# Mutations in a nanobody designed against a Pseudomonas DUF7831 domain-containing protein

The target was a DUF7831 domain-containing protein from Pseudomonas: MKVRFEERFTIKLVQSRPNEIFVFGDNLRRKGKKIGQAIIRPMPNAFGVPTKREPARYDAAYFSDQDDEIKAVEQALRDLYKLSRKYTLVFPLGGLGTGLAEMEKRSPKAWRRMNQILEEHFGVINGVVSRAAEPSLQP

The starting nanobody, numbered sequentially like the target, was: QLQLVESGGGLVQAGGSMRLSCAASRNIGLELAGWHRQAPGKQRELVAKIIDDITIYADSVKGRFTISRDNTKNTVYLQMNSLKVEDTAVYYCAAIDLAAKKLYWGQGTQVTVSS

In silico complex, binder last:
Amino acid sequence: MKVRFEERFTIKLVQSRPNEIFVFGDNLRRKGKKIGQAIIRPMPNAFGVPTKREPARYDAAYFSDQDDEIKAVEQALRDLYKLSRKYTLVFPLGGLGTGLAEMEKRSPKAWRRMNQILEEHFGVINGVVSRAAEPSLQP
Amino acid sequence: QLQLVESGGGLVQAGGSMRLSCAASRNIGLELAGWHRQAPGKQRELVAKIIDDITIYADSVKGRFTISRDNTKNTVYLQMNSLKVEDTAVYYCAAIDLAAKKLYWGQGTQVTVSS
């Protein structure tokens, strides 16, 4: 399995790498404004992991550790694991569920479950890039 | 040099069914393909996509719409059942030619659902 990271997702970046799958945080509606990671949602090689219920800022639009939310995350990551056998996966350097989704604060069980699966099955430490780290650099 | 041609759109009554087709002008496999729509005055939105064997649907169409492909015909399909007036839009297909490393869009087909 090959995994890469990109600091910022743009349509142009995703178009230039059509043989890679770009993983972004999405909502259960699969719609909303073209902001943050979800700007790439229209691309055929973009894969959304649900991290919110709706593309809005009221409380009910966020995850709140309901069973259907946790199952949606688990199903999305199961599907993504199947894809990792054929495609390089590109994760956002800032992590899934770390921005507008506020998963750590609002849905800590779903947050921990998502991060557990990412680490154990993808080798991805979610959201550990808020400092001046250079993720593509190795001494 | 690749063309994606949508067909199958038209006028349909609410509750009805329709199948859209998107034919690629040459064999590209269609492992990365999808359908999008744009209603009047709205932004283009995802309807459904295929990524290899995985299908993904917008919540508003889940259970009613089915995306599929037939590689022998170089065609991706969108089967639309239980159509609603809010499904009225221009529907666009998109696909990636992996060998050429390029993304293509079709020109669109109009779907109009009347009450």

All structures and binding outcomes described here were predicted by computation, and none was measured experimentally.

## K101I

Isoleucine replaced K101 in the binder's CDR3, which rested against target P18. The variant was predicted to bind more weakly than the starting design and was dropped. I101 kept the P18 contact, so the contacts did not explain the loss.

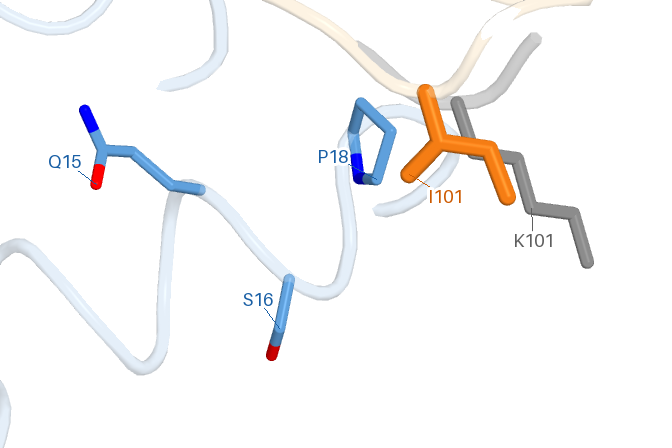
K101I beside target Q15, S16 and P18, with the old side chain gray, the new one orange and target residues blue. These views use one predicted model apiece and draw its polar contacts as dashes; only those that persist from model to model count as bonds in the text.

## K102Y

The neighbouring CDR3 residue, K102, had no lasting contact with the target and was changed to tyrosine. Predicted affinity fell, and lysine was retained. Y102 did not engage the target either, so any effect was probably indirect.

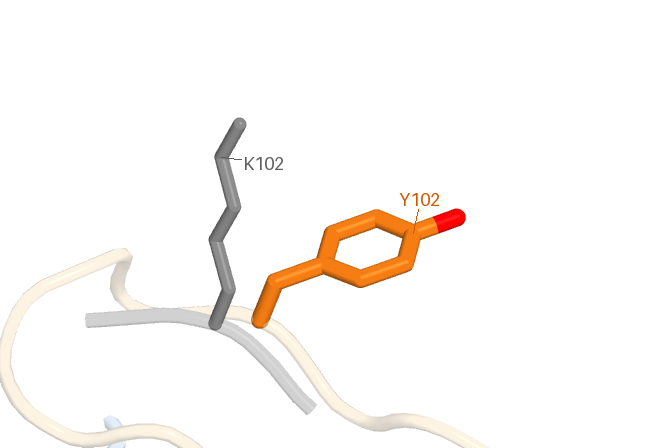
K102Y, with no target residue near enough to be drawn.

## K101G

Glycine removed the side chain of binder K101, which lay against target P18. The mutation was predicted to be tolerated, but brought no gain and was not kept. G101 only grazed target Q15 and P18, suggesting that the lysine's packing was dispensable in this background.

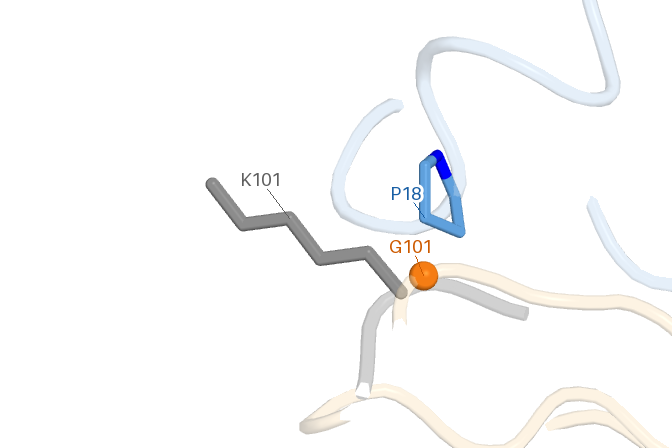
K101G beside target P18.

## E31D

In CDR1, E31 made glancing contact with target Y87 and was shortened to aspartate. Predicted affinity was essentially unchanged, and the starting design remained the current lead. D31 formed a salt bridge with target K86, whose benefit may have been offset by the cost of drawing both charges away from water.

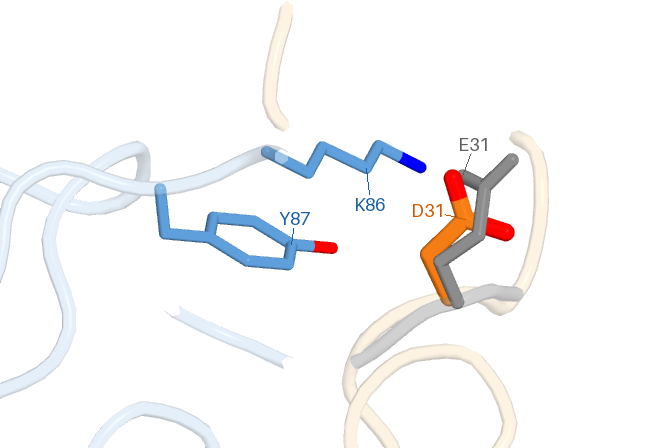
E31D with target K86 and Y87.

## K101W

Tryptophan was substituted for binder K101, next to target P18. This variant was expected to be a far weaker binder and was discarded. Its placement on the target could not be modelled reliably, so crowding by the large ring is only a possible explanation.

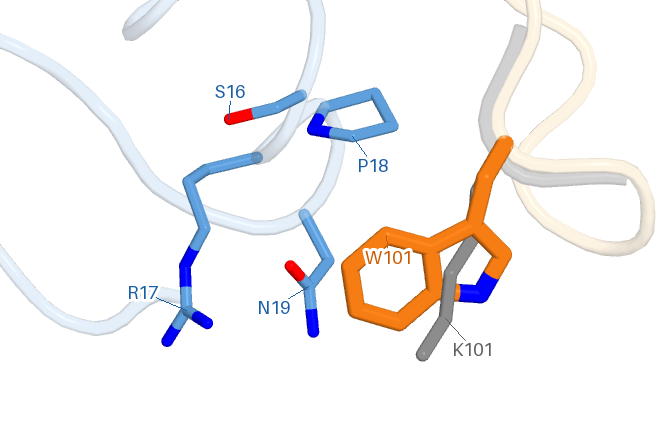
K101W near target S16, R17, P18 and N19.

## D52I

D52 in CDR2, which formed a salt bridge with target K86 and touched Y87, became isoleucine. The variant came out level in the prediction and was not adopted. I52 lay against target L83, K86 and Y87, while binder L32 reached target N45 and binder I51 left target F47. Nonpolar packing apparently compensated for the lost charge pair.

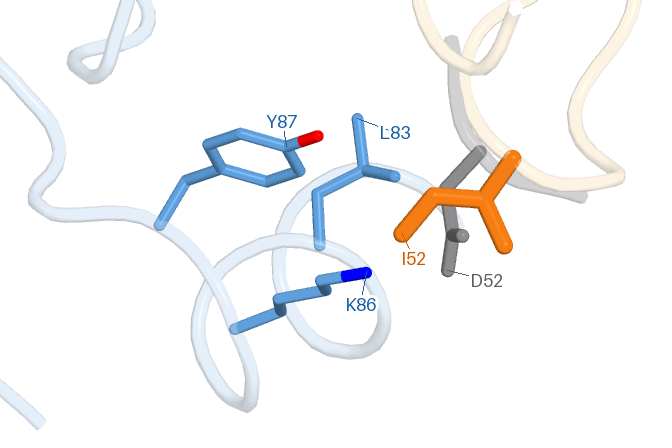
D52I with target L83, K86 and Y87.

## L98I

L98 in CDR3 contacted target P18 and N19 and was exchanged for its isomer, isoleucine. The variant was predicted to bind more tightly and became the current lead. I98 retained only the N19 contact, so added contacts did not account for the gain. Branching nearer the backbone may have suited the loop's conformation.

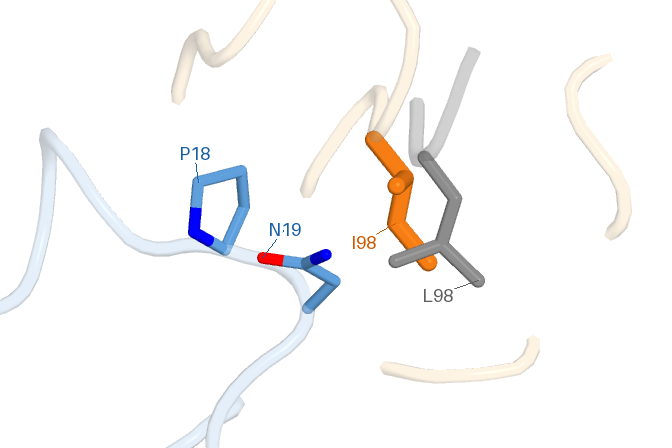
L98I beside target P18 and N19.

## I51Y

Tyrosine replaced I51, a CDR2 residue seated against target F47 and L83. Predicted binding stayed about the same, and isoleucine was kept. Y51 preserved both contacts, touched target A46 and hydrogen-bonded to its backbone. Binder L32 also gained target N45 and Y87, and binder I54 reached target K82. The cost of accommodating a larger, more polar group may have cancelled these additions.

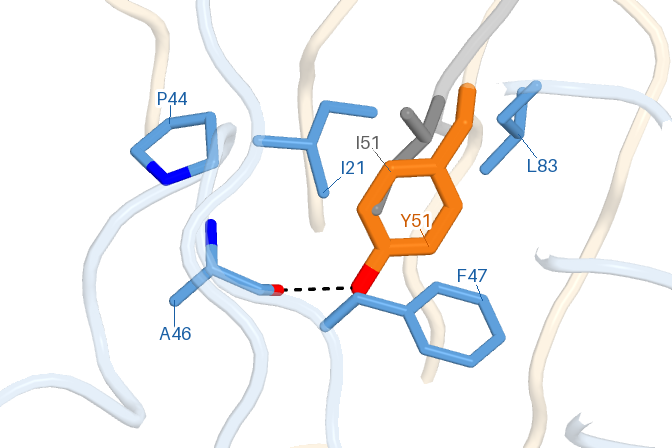
I51Y among target I21, P44, A46, F47 and L83.

## I54L

I54 in CDR2, which lay against target D79 and L83, was changed to leucine. The variant came out behind in the prediction and was set aside. L54 added a contact with target F47, but binder K49 lost its hydrogen bond to the backbone of target R41. The different branching may have nudged CDR2 out of position.

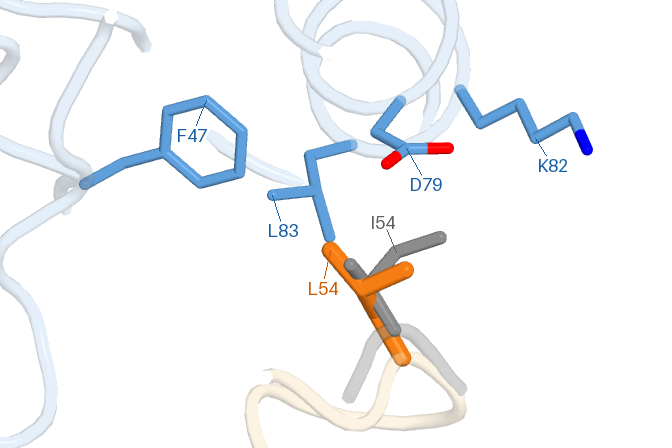
I54L with target F47, D79, K82 and L83.

## K49V

Valine replaced K49 in CDR2, which hydrogen-bonded to the target backbone at R41, M43 and A46. The mutation was predicted to be severely damaging and was rejected. V49 touched only target P44, and new packing by binder L32, L46 and I51 did not compensate. The lysine's ammonium group probably anchored a cluster of backbone carbonyls, which a short hydrocarbon side chain cannot do.

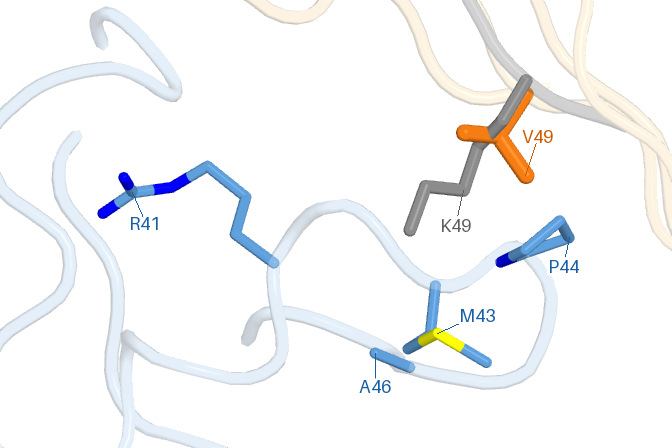
K49V with target R41, M43, P44 and A46.

## I54V

Binder I54, in contact with target D79 and L83, was trimmed to valine. Predicted affinity rose, and I54V joined L98I in the current lead. V54 held both contacts, while binder I51 shifted from target F47 to I21. A smaller side chain with the same β-branching may have let CDR2 settle more comfortably.

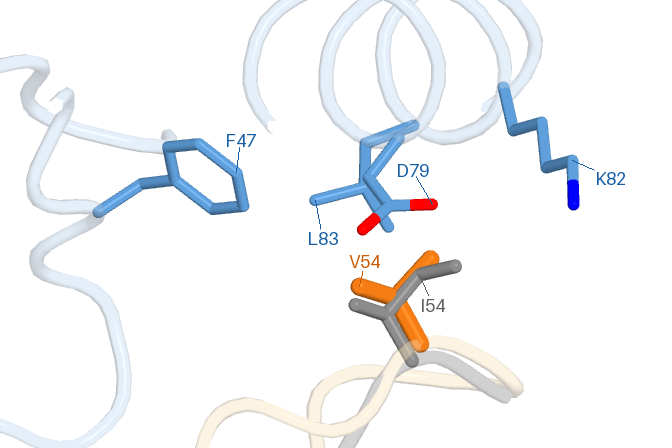
I54V with target F47, D79, K82 and L83.

## A58W

A58 in CDR2 only brushed target R29 and R30 and was enlarged to tryptophan. The variant was predicted to bind much more weakly and was abandoned. W58 met target K31, which lost its salt bridge with binder E45, and binder I51 parted from target I21. Despite a new backbone hydrogen bond between binder D59 and target R29, the ring probably crowded this target loop.

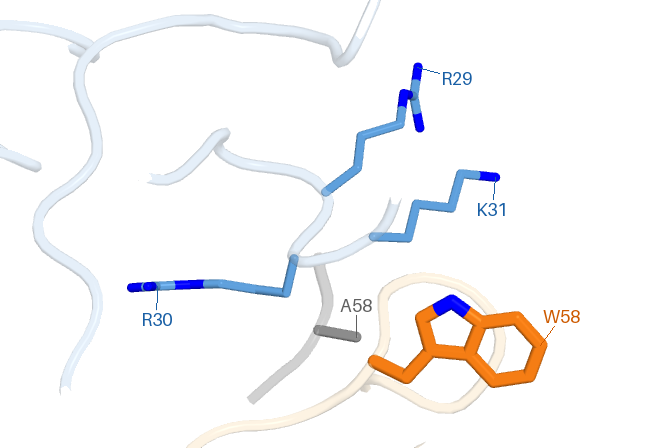
A58W beside target R29, R30 and K31.

## A95F

Phenylalanine took the place of A95 in CDR3, which scarcely reached target P44. A weaker binder was expected, so alanine stayed. F95 engaged P44 no better, although binder E45, A58 and D59 gained contacts along the target loop from L28 to K31. The contacts offered no clear reason for the decline.

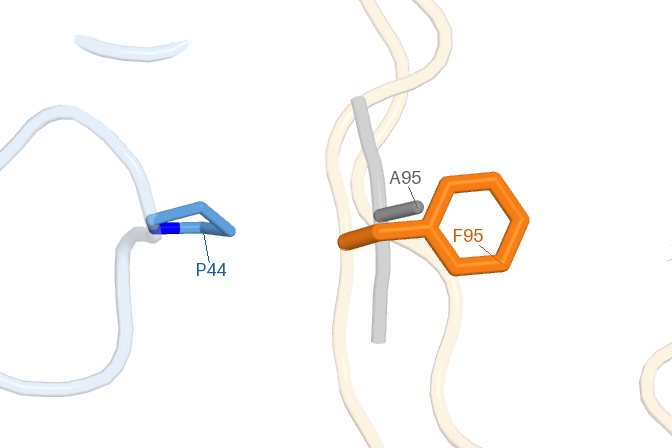
A95F near target P44.

## D52Y

Binder D52, salt-bridged to target K86, was mutated to tyrosine. This was predicted to be advantageous, and the current lead now carried D52Y, I54V and L98I. Y52 hydrogen-bonded to target N19 and the backbone of P18, and packed against I21 and Y87. Binder L32 gained target P18, and binder L46 formed a backbone hydrogen bond with target R30, while binder E31 and E45 lost salt bridges. Since isoleucine had been neutral here in an earlier background, tyrosine's reach and hydroxyl group probably mattered more than hydrophobicity alone.

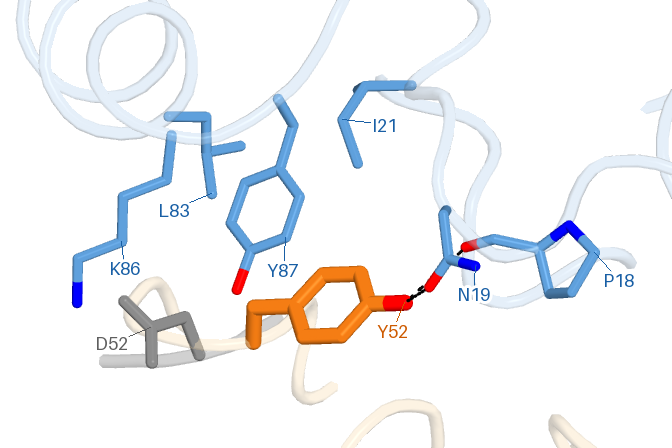
D52Y among target P18, N19, I21, K86 and Y87.

## V54K

Lysine replaced binder V54, which rested on target D79 and L83. Predicted affinity fell sharply, and valine was retained. K54 kept those contacts and formed a salt bridge with D79, but came close to the positive charge of target K82, and binder Y52 lost target I21. Repulsion and extra length likely outweighed the new charge pair.

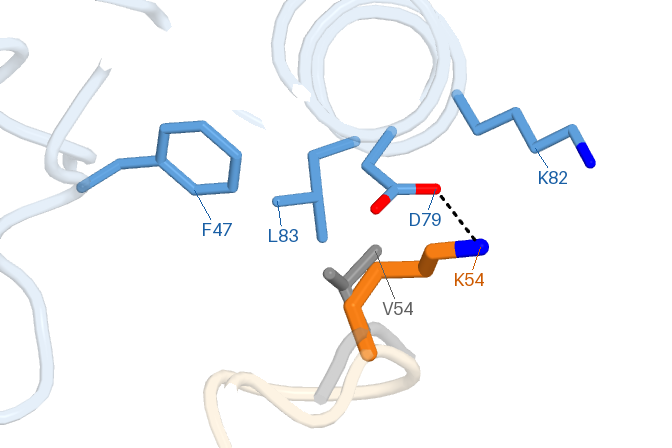
V54K with target F47, D79, K82 and L83.

## A33D

A33 in CDR1, in marginal contact with target P44, became aspartate. The variant came out far behind in the prediction and was not kept. D33 still only grazed P44, but binder L32 and Y52 lost their interactions with target P18, and binder I51 moved from target F47 to I21. Binder E31 gained polar contacts with target K86 and Y87. An unpaired charge near this nonpolar surface may have disturbed the surrounding interface.

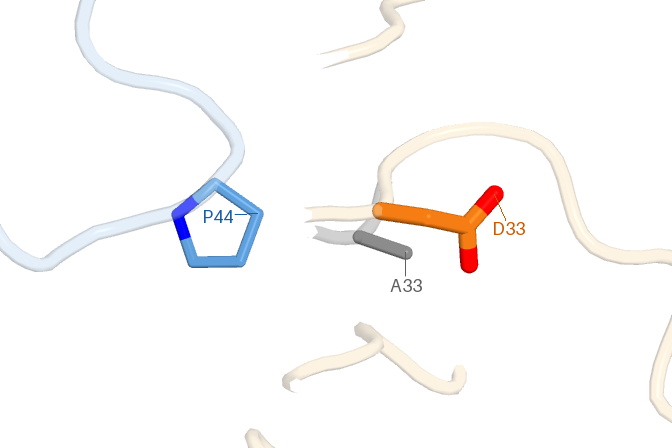
A33D near target P44.

## K101H

Histidine was introduced at binder K101, which by now lay against both target S16 and P18. Binding was predicted to weaken, leaving the current lead in place. H101 kept both contacts and added a hydrogen bond to the S16 backbone, so the loss had no evident explanation at the interface.

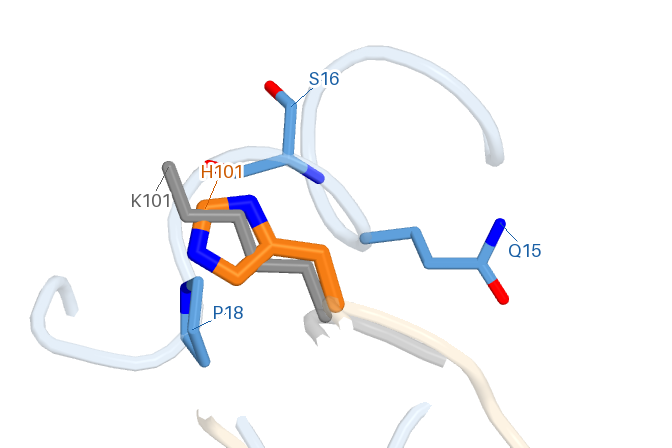
K101H beside target Q15, S16 and P18.

## K101G alongside D52Y, I54V and L98I

Binder K101, touching target S16 and P18, was again replaced by glycine. This time the variant was predicted to bind far more weakly, and it was rejected. The G101 backbone hydrogen-bonded to target Q15, while binder L103 lost its own bond to Q15 and binder K49 lost contact with target P44. The contrast with the earlier neutral result suggests that the interface had come to depend more on the lysine.

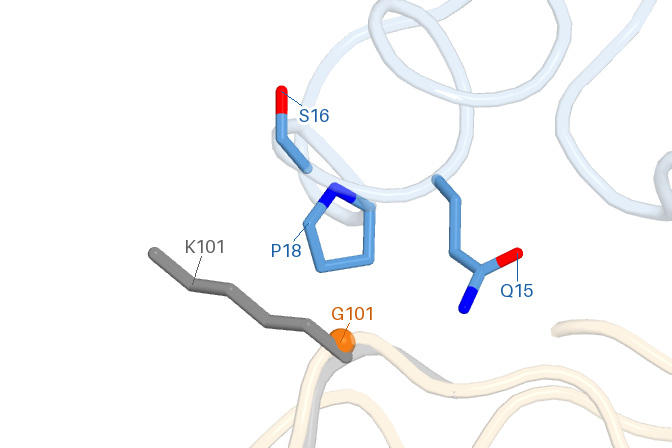
K101G beside target Q15, S16 and P18.

## The design combining D52Y, I54V and L98I

The best design carried these three mutations and was predicted to bind far more tightly than the starting nanobody, with a confidently modelled interface. Its sequence was: QLQLVESGGGLVQAGGSMRLSCAASRNIGLELAGWHRQAPGKQRELVAKIIYDVTIYADSVKGRFTISRDNTKNTVYLQMNSLKVEDTAVYYCAAIDIAAKKLYWGQGTQVTVSS

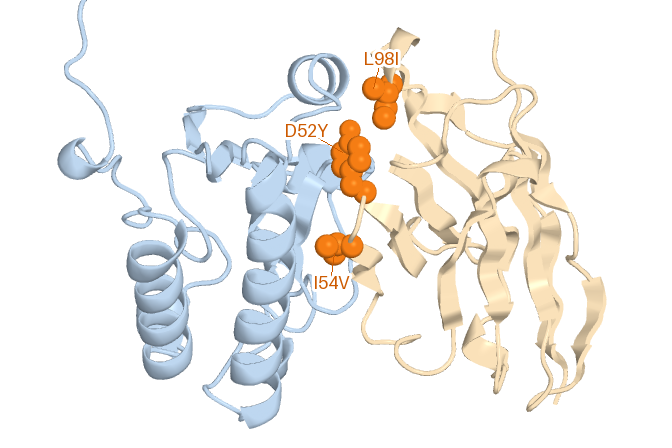
The final complex, with the target pale blue, the binder pale orange and the side chains changed by D52Y, I54V and L98I as orange spheres.

The predictions favored an interface built around the binder's CDR2. Lysine at 49 supplied hydrogen bonds to the target backbone at M43 and A46, while nonpolar I51 and I56 covered target F47. Tyrosine at 52 combined packing on target I21 and Y87 with hydrogen bonds to P18 and N19. Position 54 did best with small, β-branched valine against the target helix at D79 and L83.

In CDR3, the predictions preferred isoleucine at 98 and lysine at 101 beside target P18, with I96 and L103 covering target M43 and P44. Binder L32 added packing from CDR1, and framework L46 and D59 made backbone hydrogen bonds with target R30 and L28, although those binder positions were not varied.

The predictions disfavored replacing the binder's lysines at 49, 101 and 102, placing bulky aromatics at 58 or 95, adding a negative charge at 33, and using leucine or lysine at 54. An extra salt bridge or hydrogen bond did not reliably raise predicted affinity, and fit with the surrounding interface appeared to matter more.